# Editing a nanobody against ribonuclease VapC

Target, ribonuclease VapC: MITAVDSSVLLDVFLPDPDHGPASAAALRRCLAEGSLIACDVVWAEVAPRFPSEDLVRRAMGELGVAFVAQDEETALLAGSAWRAYRRAGGRRERLVPGFLVGAHARLRADRLLTRDRGFYRRWFRGLRLVEPTP

Starting nanobody, numbered sequentially along the chain: QVQLVETGGGLVQPGGSLKLSCAASGSISRFLFMGWYRQAPGKQRELVATMFNFGSSHSEDSVKGRFTISRDNAKNTVYLQMNSLKPEDTAVYYCNADDGGGGQEEYWGQGTQVTVSS

Nothing here was measured: all structures and effects on binding were computed.

## Phe54 to Gly, Ser57 to Gly and Gly102 to Arg

Binder Phe54, in CDR2, nestled among target Val13, Phe14, Ala60, Glu63 and Leu64. Ser57 grazed target Glu63, and Gly102 in CDR3 shared a backbone hydrogen bond with target Arg50.

Predicted affinity after these edits was greatly reduced, and no reliable pose emerged. Losing the ring plausibly emptied a hydrophobic patch, though the edits were not separated.

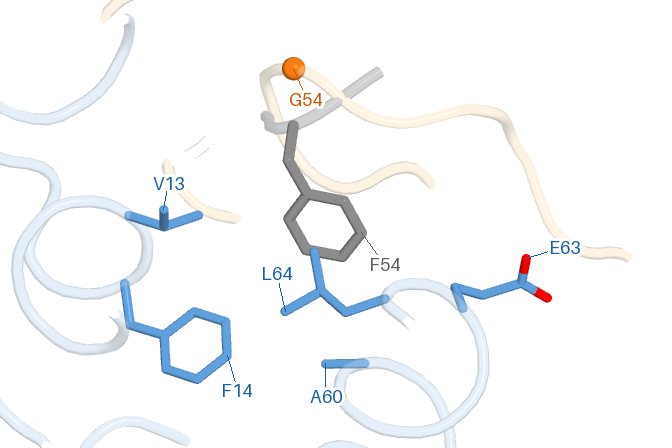
Phe54 to Gly laid onto the earlier pose, with the old side chain gray, the new residue orange, and target Val13, Phe14 and Leu64 blue. Dashes in these pictures mark polar contacts in a single prediction; the text counts only contacts that most of the models share.

## Phe33 to Leu and Phe54 to Leu

Binder Phe33, in CDR1, rested against target Pro52 and Leu56, while Phe54 covered the patch around target Val13.

The pair was predicted to strongly disfavor complex formation, and the binder could not be placed with confidence. Leucine is hydrophobic too, so shape probably mattered at one or both positions.

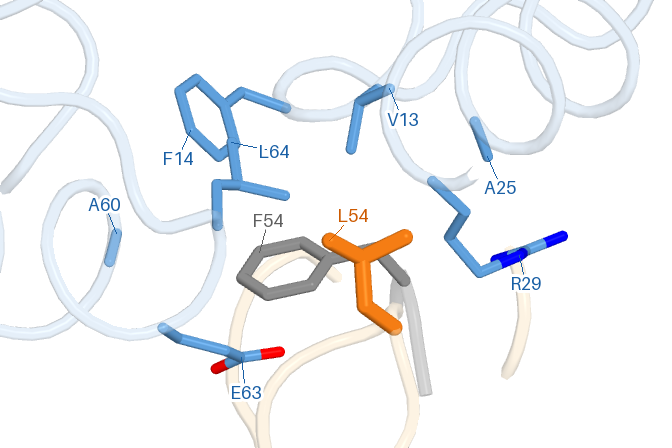
Phe54 to Leu near target Val13, Phe14 and Leu64.

## His58 to Phe

Binder His58, in CDR2, lay against target Arg59 and Glu63, hydrogen-bonding to the latter.

With this edit, predicted affinity rose sharply, giving the best design so far. Phe58 gave up the hydrogen bond and contacted target Leu56 and Arg59. A nonpolar ring probably suited the leucine and the arginine's hydrocarbon stem.

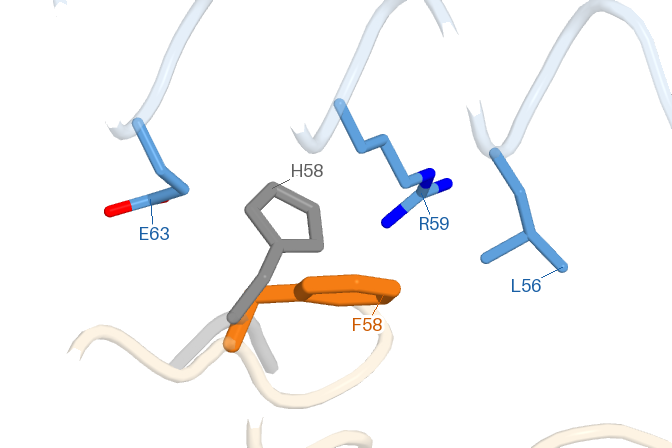
His58 to Phe beside target Leu56, Arg59 and Glu63.

## Phe33 to Tyr, Phe54 to Ile and Gly102 to Tyr

Binder Phe33 touched target Pro52 and Leu56, Phe54 occupied the target's Val13 patch, and Gly102 bonded to the backbone of target Arg50.

Against the best design so far, these edits greatly lowered predicted affinity. No dependable pose remained. Branched isoleucine may have fitted the patch poorly, but either tyrosine could have contributed.

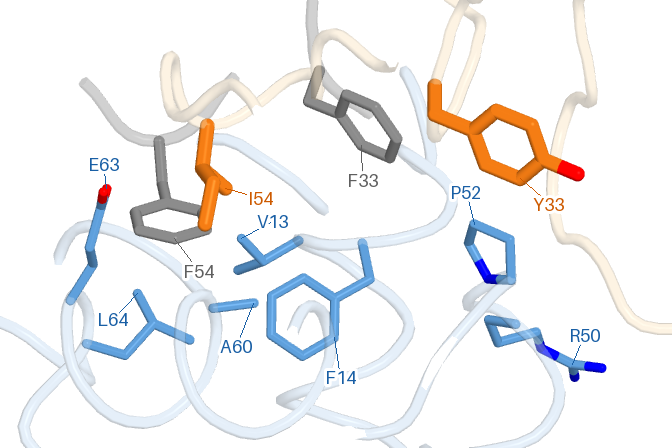
Phe54 to Ile and Phe33 to Tyr with target Val13, Phe14 and Pro52.

## Gly100 to Ser

Binder Gly100, in CDR3, hydrogen-bonded through its backbone to target Arg50.

The predicted effect of serine was weaker binding. Ser100 reached the backbone of target Leu15, but binder positions 100 and 102 both lost their bonds to target Arg50, apparently a poor exchange.

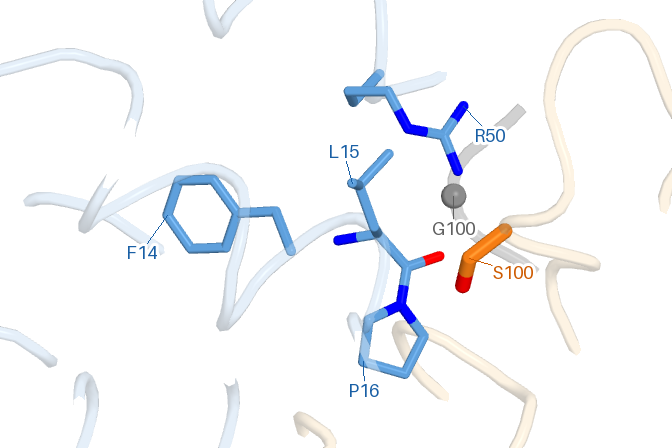
Gly100 to Ser near target Leu15 and Arg50.

## Asp98 to Phe and Gly100 to Ser

In the binder's CDR3, Asp98 only brushed target Arg50 and Pro52, while Gly100 bonded to that arginine.

Together, the edits yielded a binder predicted to be tighter, and both were kept. Phe98 settled against target Phe51 and Pro52. Ser100 hydrogen-bonded to target Arg50 and the backbones of Phe14 and Leu15. Binder Gln104 gained a bond to the backbone of target Pro49, while Gly102 lost its bond. Since serine alone had hurt, the new ring probably made the difference by covering nonpolar surface.

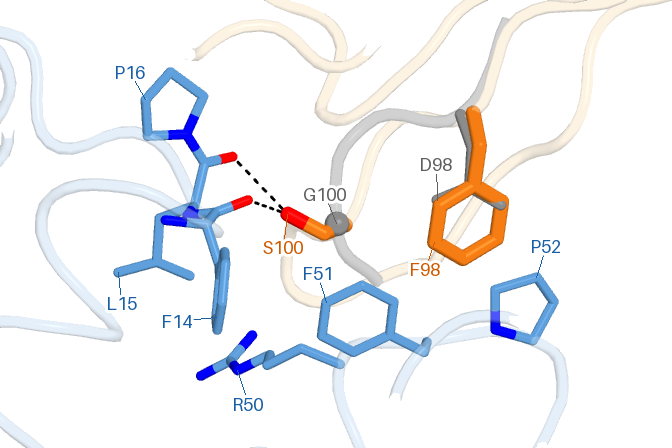
Gly100 to Ser and Asp98 to Phe with target Leu15, Arg50, Phe51 and Pro52.

## Phe58 to Asp and Glu106 to Val

Binder Phe58 leaned on target Leu56 and Arg59; Glu106 had no lasting contact.

Computed affinity after these edits was much reduced. Asp58 sat near target Glu63, and binder Phe54 lost contact with that glutamate. Charge repulsion and lost ring packing were the likeliest causes, although Val106 was not tested alone.

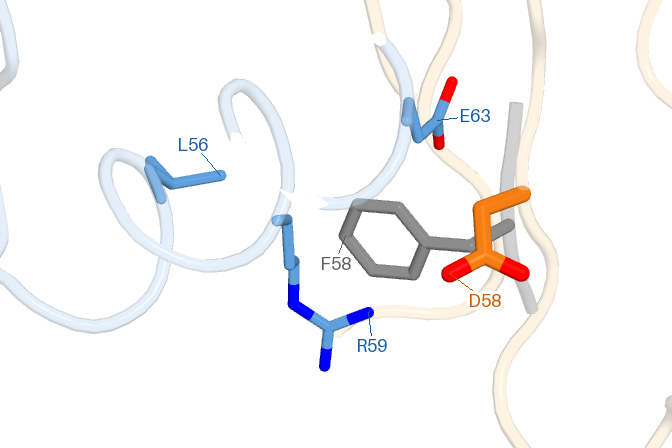
Phe58 to Asp beside target Leu56, Arg59 and Glu63.

## Gly102 to Pro

Binder Gly102 no longer touched the target consistently.

Proline was predicted to leave complex formation about unaffected and was not adopted. It made no stable contact either, suggesting that this part of the loop tolerated a stiffer backbone.

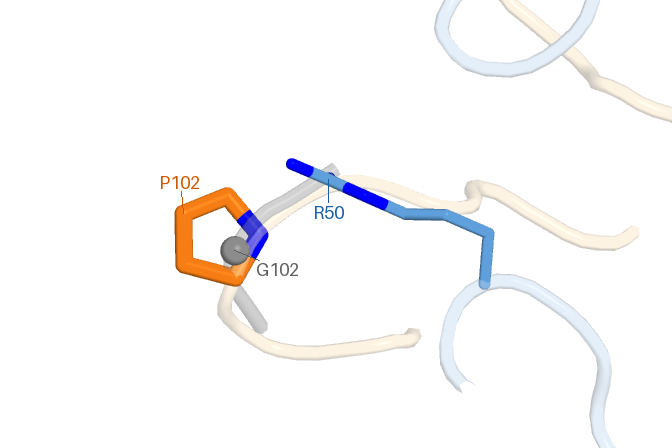
Gly102 to Pro with target Arg50.

## Phe33 to Ala, Phe58 to Tyr and Phe98 to Tyr

Between them, these three binder rings covered target Phe51, Pro52, Leu56 and Arg59.

With the binder so modified, predicted affinity fell. Tyr58 hydrogen-bonded to target Arg59 and Tyr98 to the backbone of target Arg50. However, Ala33 scarcely reached target Leu56, and binder framework residue Glu60 lost its salt bridge to target Arg59. The new bonds apparently could not repay those losses.

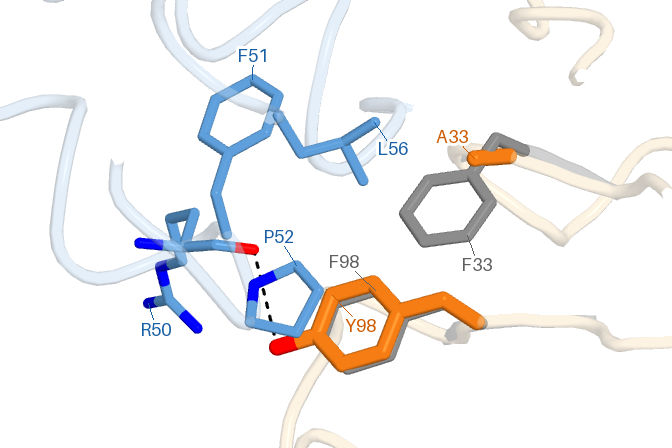
Phe98 to Tyr and Phe33 to Ala near target Arg50, Pro52 and Leu56.

## Phe54 to His

Binder Phe54 spanned target Val13, Phe14, Ala60, Glu63 and Leu64.

Relative to the best design so far, histidine lowered modelled affinity. It retained only target Val13 and Leu64, and binder Asn53 lost its bond to the backbone of target Val13. The smaller, more polar ring probably filled this hydrophobic patch less well.

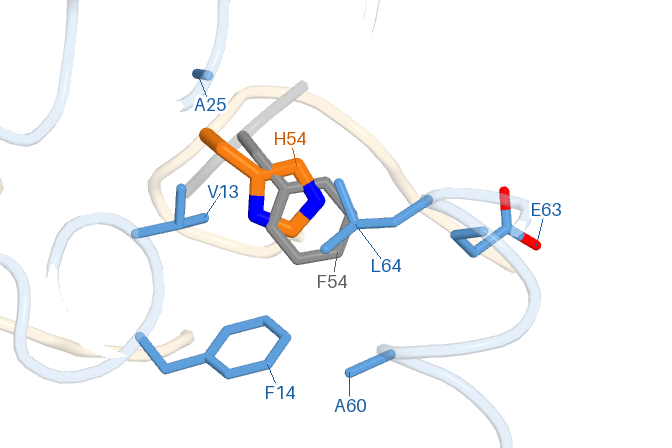
Phe54 to His among target Val13, Phe14 and Leu64.

## Gly103 to Asn

Binder Gly103, in CDR3, had no persistent partner on the target.

Predicted binding became neither stronger nor weaker, and glycine stayed. Asparagine also found no partner, presumably because it lay too far away.

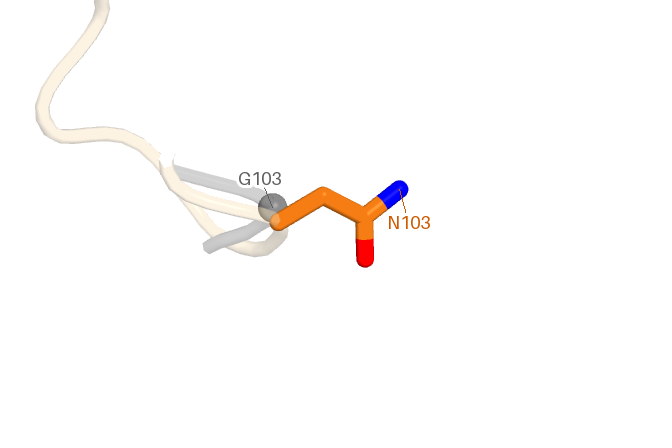
Gly103 to Asn, with no target residue close enough to draw.

## Phe33 to Ala, Phe98 to Tyr and Ser100 to Gly

Binder Phe33 and Phe98 flanked target Pro52, while Ser100 bonded to target Phe14, Leu15 and Arg50.

These edits yielded a binder expected to be looser. Ala33 lost steady contact and Gly100 kept only the bond to target Arg50. Those losses probably outweighed new hydrogen bonds from binder Tyr98 and Gly101.

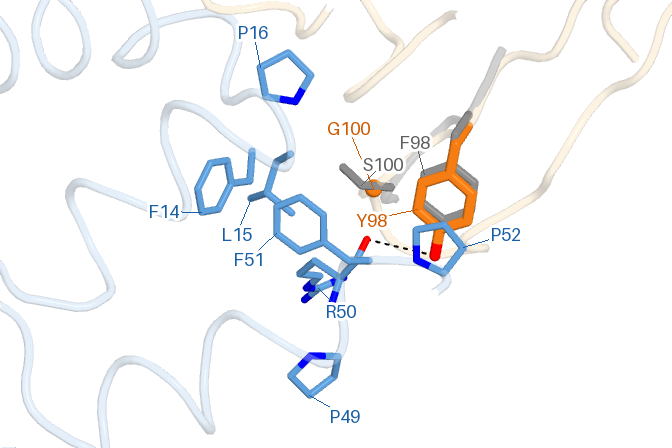
Phe98 to Tyr and Ser100 to Gly with target Leu15, Arg50 and Pro52.

## Leu32 to Gly and Ser100 to Gly

Binder Leu32, in CDR1, pressed against target Phe14 and Phe51; Ser100 linked target Phe14, Leu15 and Arg50.

Predicted affinity after this pair was reduced. Gly32 gained a backbone bond to target Leu15, but both side chains' contacts vanished and the binder's CDR2 contacts shifted. Lost packing and added flexibility may both have counted.

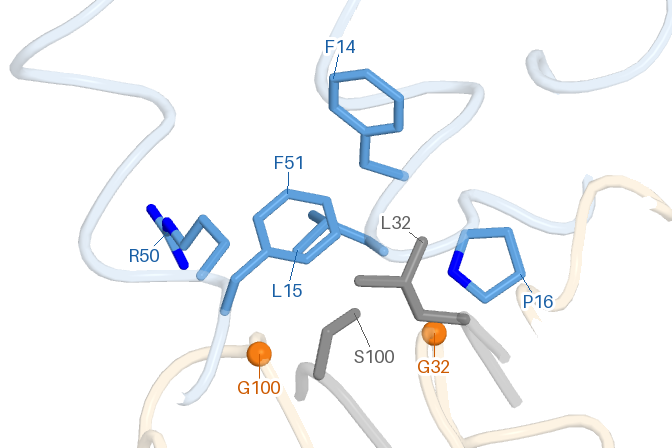
Ser100 to Gly and Leu32 to Gly near target Phe14, Leu15 and Phe51.

## Phe33 to Lys, Phe98 to Trp and Glu106 to Trp

Binder Phe33 met target Pro52 and Leu56, Phe98 met target Phe51 and Pro52, and Glu106 was unengaged.

The combination was predicted to disfavor complex formation. Both tryptophans touched target Pro52, but Lys33 kept only target Leu56, which binder Phe58 released. A charge beside nonpolar surface, or crowding by larger rings, could have been responsible.

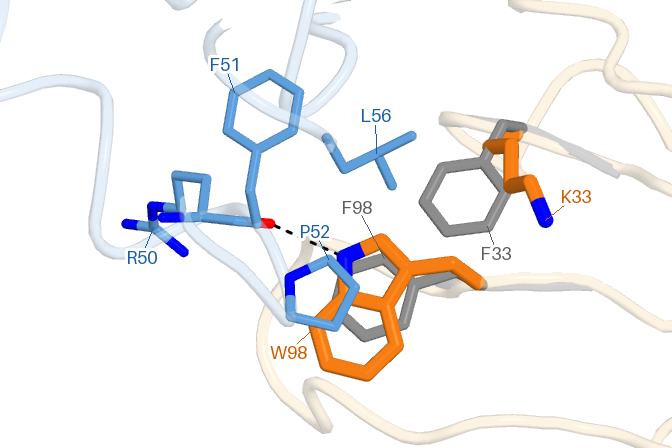
Phe98 to Trp and Phe33 to Lys beside target Phe51, Pro52 and Leu56.

## Ser56 to Gly, Asp99 to Glu and Glu105 to Arg

Binder Ser56 lay against target Glu63, Asp99 skimmed target Leu15, and Glu105 made no regular contact.

Through these edits, predicted affinity rose, and all three were carried forward. Gly56 hardly met target Glu63, and neither Glu99 nor Arg105 held the target. Binder Ser100 traded its bonds to target Phe14 and Leu15 for packing against Leu15 and further bonds to Arg50. CDR3 may have settled differently, but the edited residues' own contacts did not explain the gain.

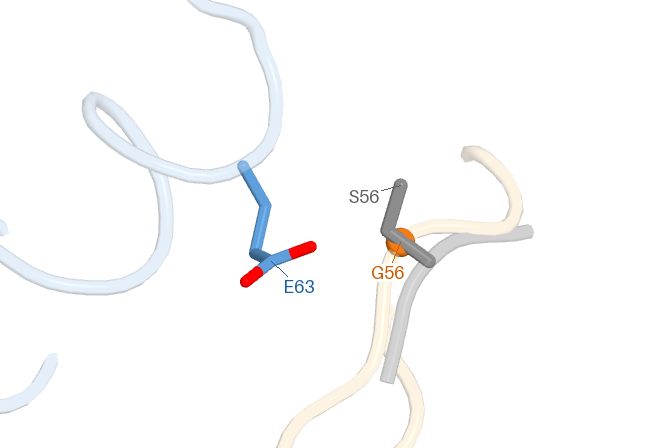
Ser56 to Gly beside target Glu63.

## Phe98 to Tyr

Binder Phe98 rested on target Phe51 and Pro52.

Tyrosine kept predicted affinity near that of the best design so far and was not retained. It preserved the packing and bonded to the backbone of target Arg50, while binder Ser100 and Gln104 each lost a contact with that arginine. The ring seemed to matter more than the hydroxyl.

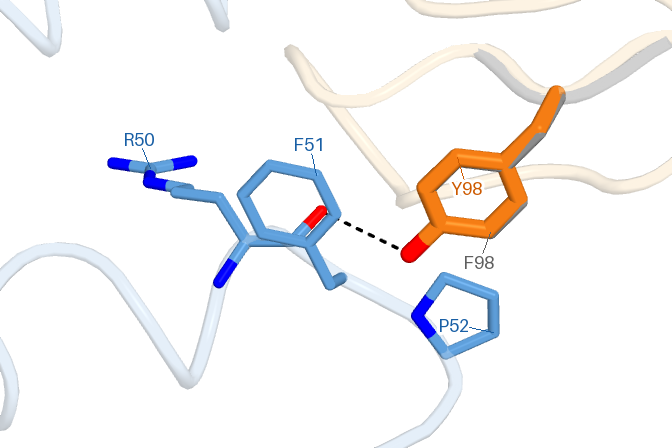
Phe98 to Tyr with target Arg50, Phe51 and Pro52.

## Phe33 to Met

Binder Phe33 covered target Pro52 and Leu56.

The computed effect on binding was negligible, and phenylalanine stayed. Methionine reached the same residues, suggesting that sufficient nonpolar bulk could serve here without a ring.

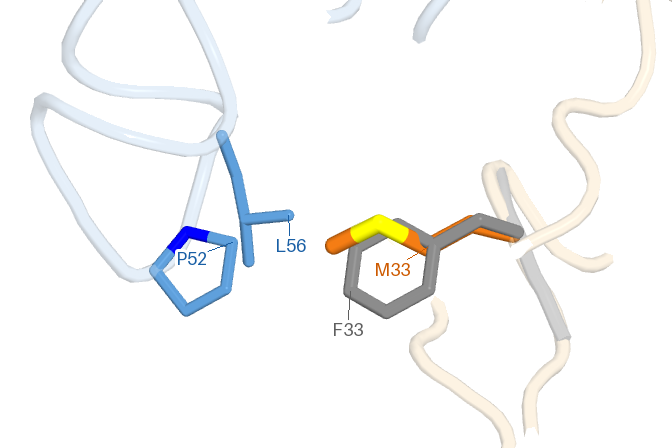
Phe33 to Met beside target Pro52 and Leu56.

## Phe54 to Leu

Binder Phe54 still contacted target Val13, Phe14, Ala60, Glu63 and Leu64.

This edit alone yielded a binder predicted to be far looser, with no trustworthy pose. Histidine had cost less in an earlier design, so the patch probably preferred a flat ring to hydrophobicity alone.

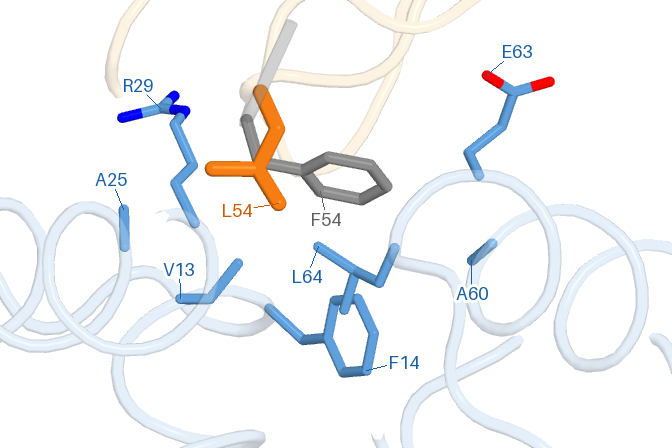
Phe54 to Leu among target Val13, Phe14, Ala60 and Leu64.

## The best design and what the target favored

The best design overall carried Ser56 to Gly, His58 to Phe, Asp98 to Phe, Asp99 to Glu, Gly100 to Ser and Glu105 to Arg. It was predicted to bind far better than the start, with a confidently modelled interface.

Final sequence: QVQLVETGGGLVQPGGSLKLSCAASGSISRFLFMGWYRQAPGKQRELVATMFNFGGSFSEDSVKGRFTISRDNAKNTVYLQMNSLKPEDTAVYYCNAFESGGGQREYWGQGTQVTVSS

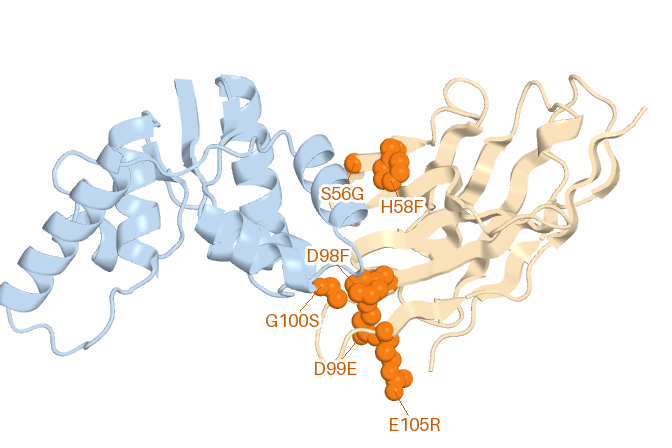
The final complex, with the target pale blue, the binder pale orange, and side chains that differ from the start as orange spheres.

The predictions favored hydrophobic rings at three binder positions: Phe54 on the target's Val13, Phe14 and Leu64 patch, Phe58 against target Leu56 and Arg59, and Phe or Tyr at 98 over target Phe51 and Pro52. Phe or Met at binder position 33, and probably Leu32, extended this packing, alongside binder Phe52, which was never edited.

Around that core, binder Ser100 bonded to target Arg50, though it was favored only in company with Phe98. Binder Asn53 and Gln104 held the target's backbone, and binder Glu60 paired with target Arg59. Binder positions 102 and 103 tolerated proline and asparagine, respectively, without benefit.

The predictions argued most clearly against replacing binder Phe54. Combined edits also cautioned against a negative charge at 58, alanine or lysine at 33, and glycine at 32. Extra hydrogen bonds generally did not make up for lost hydrophobic packing.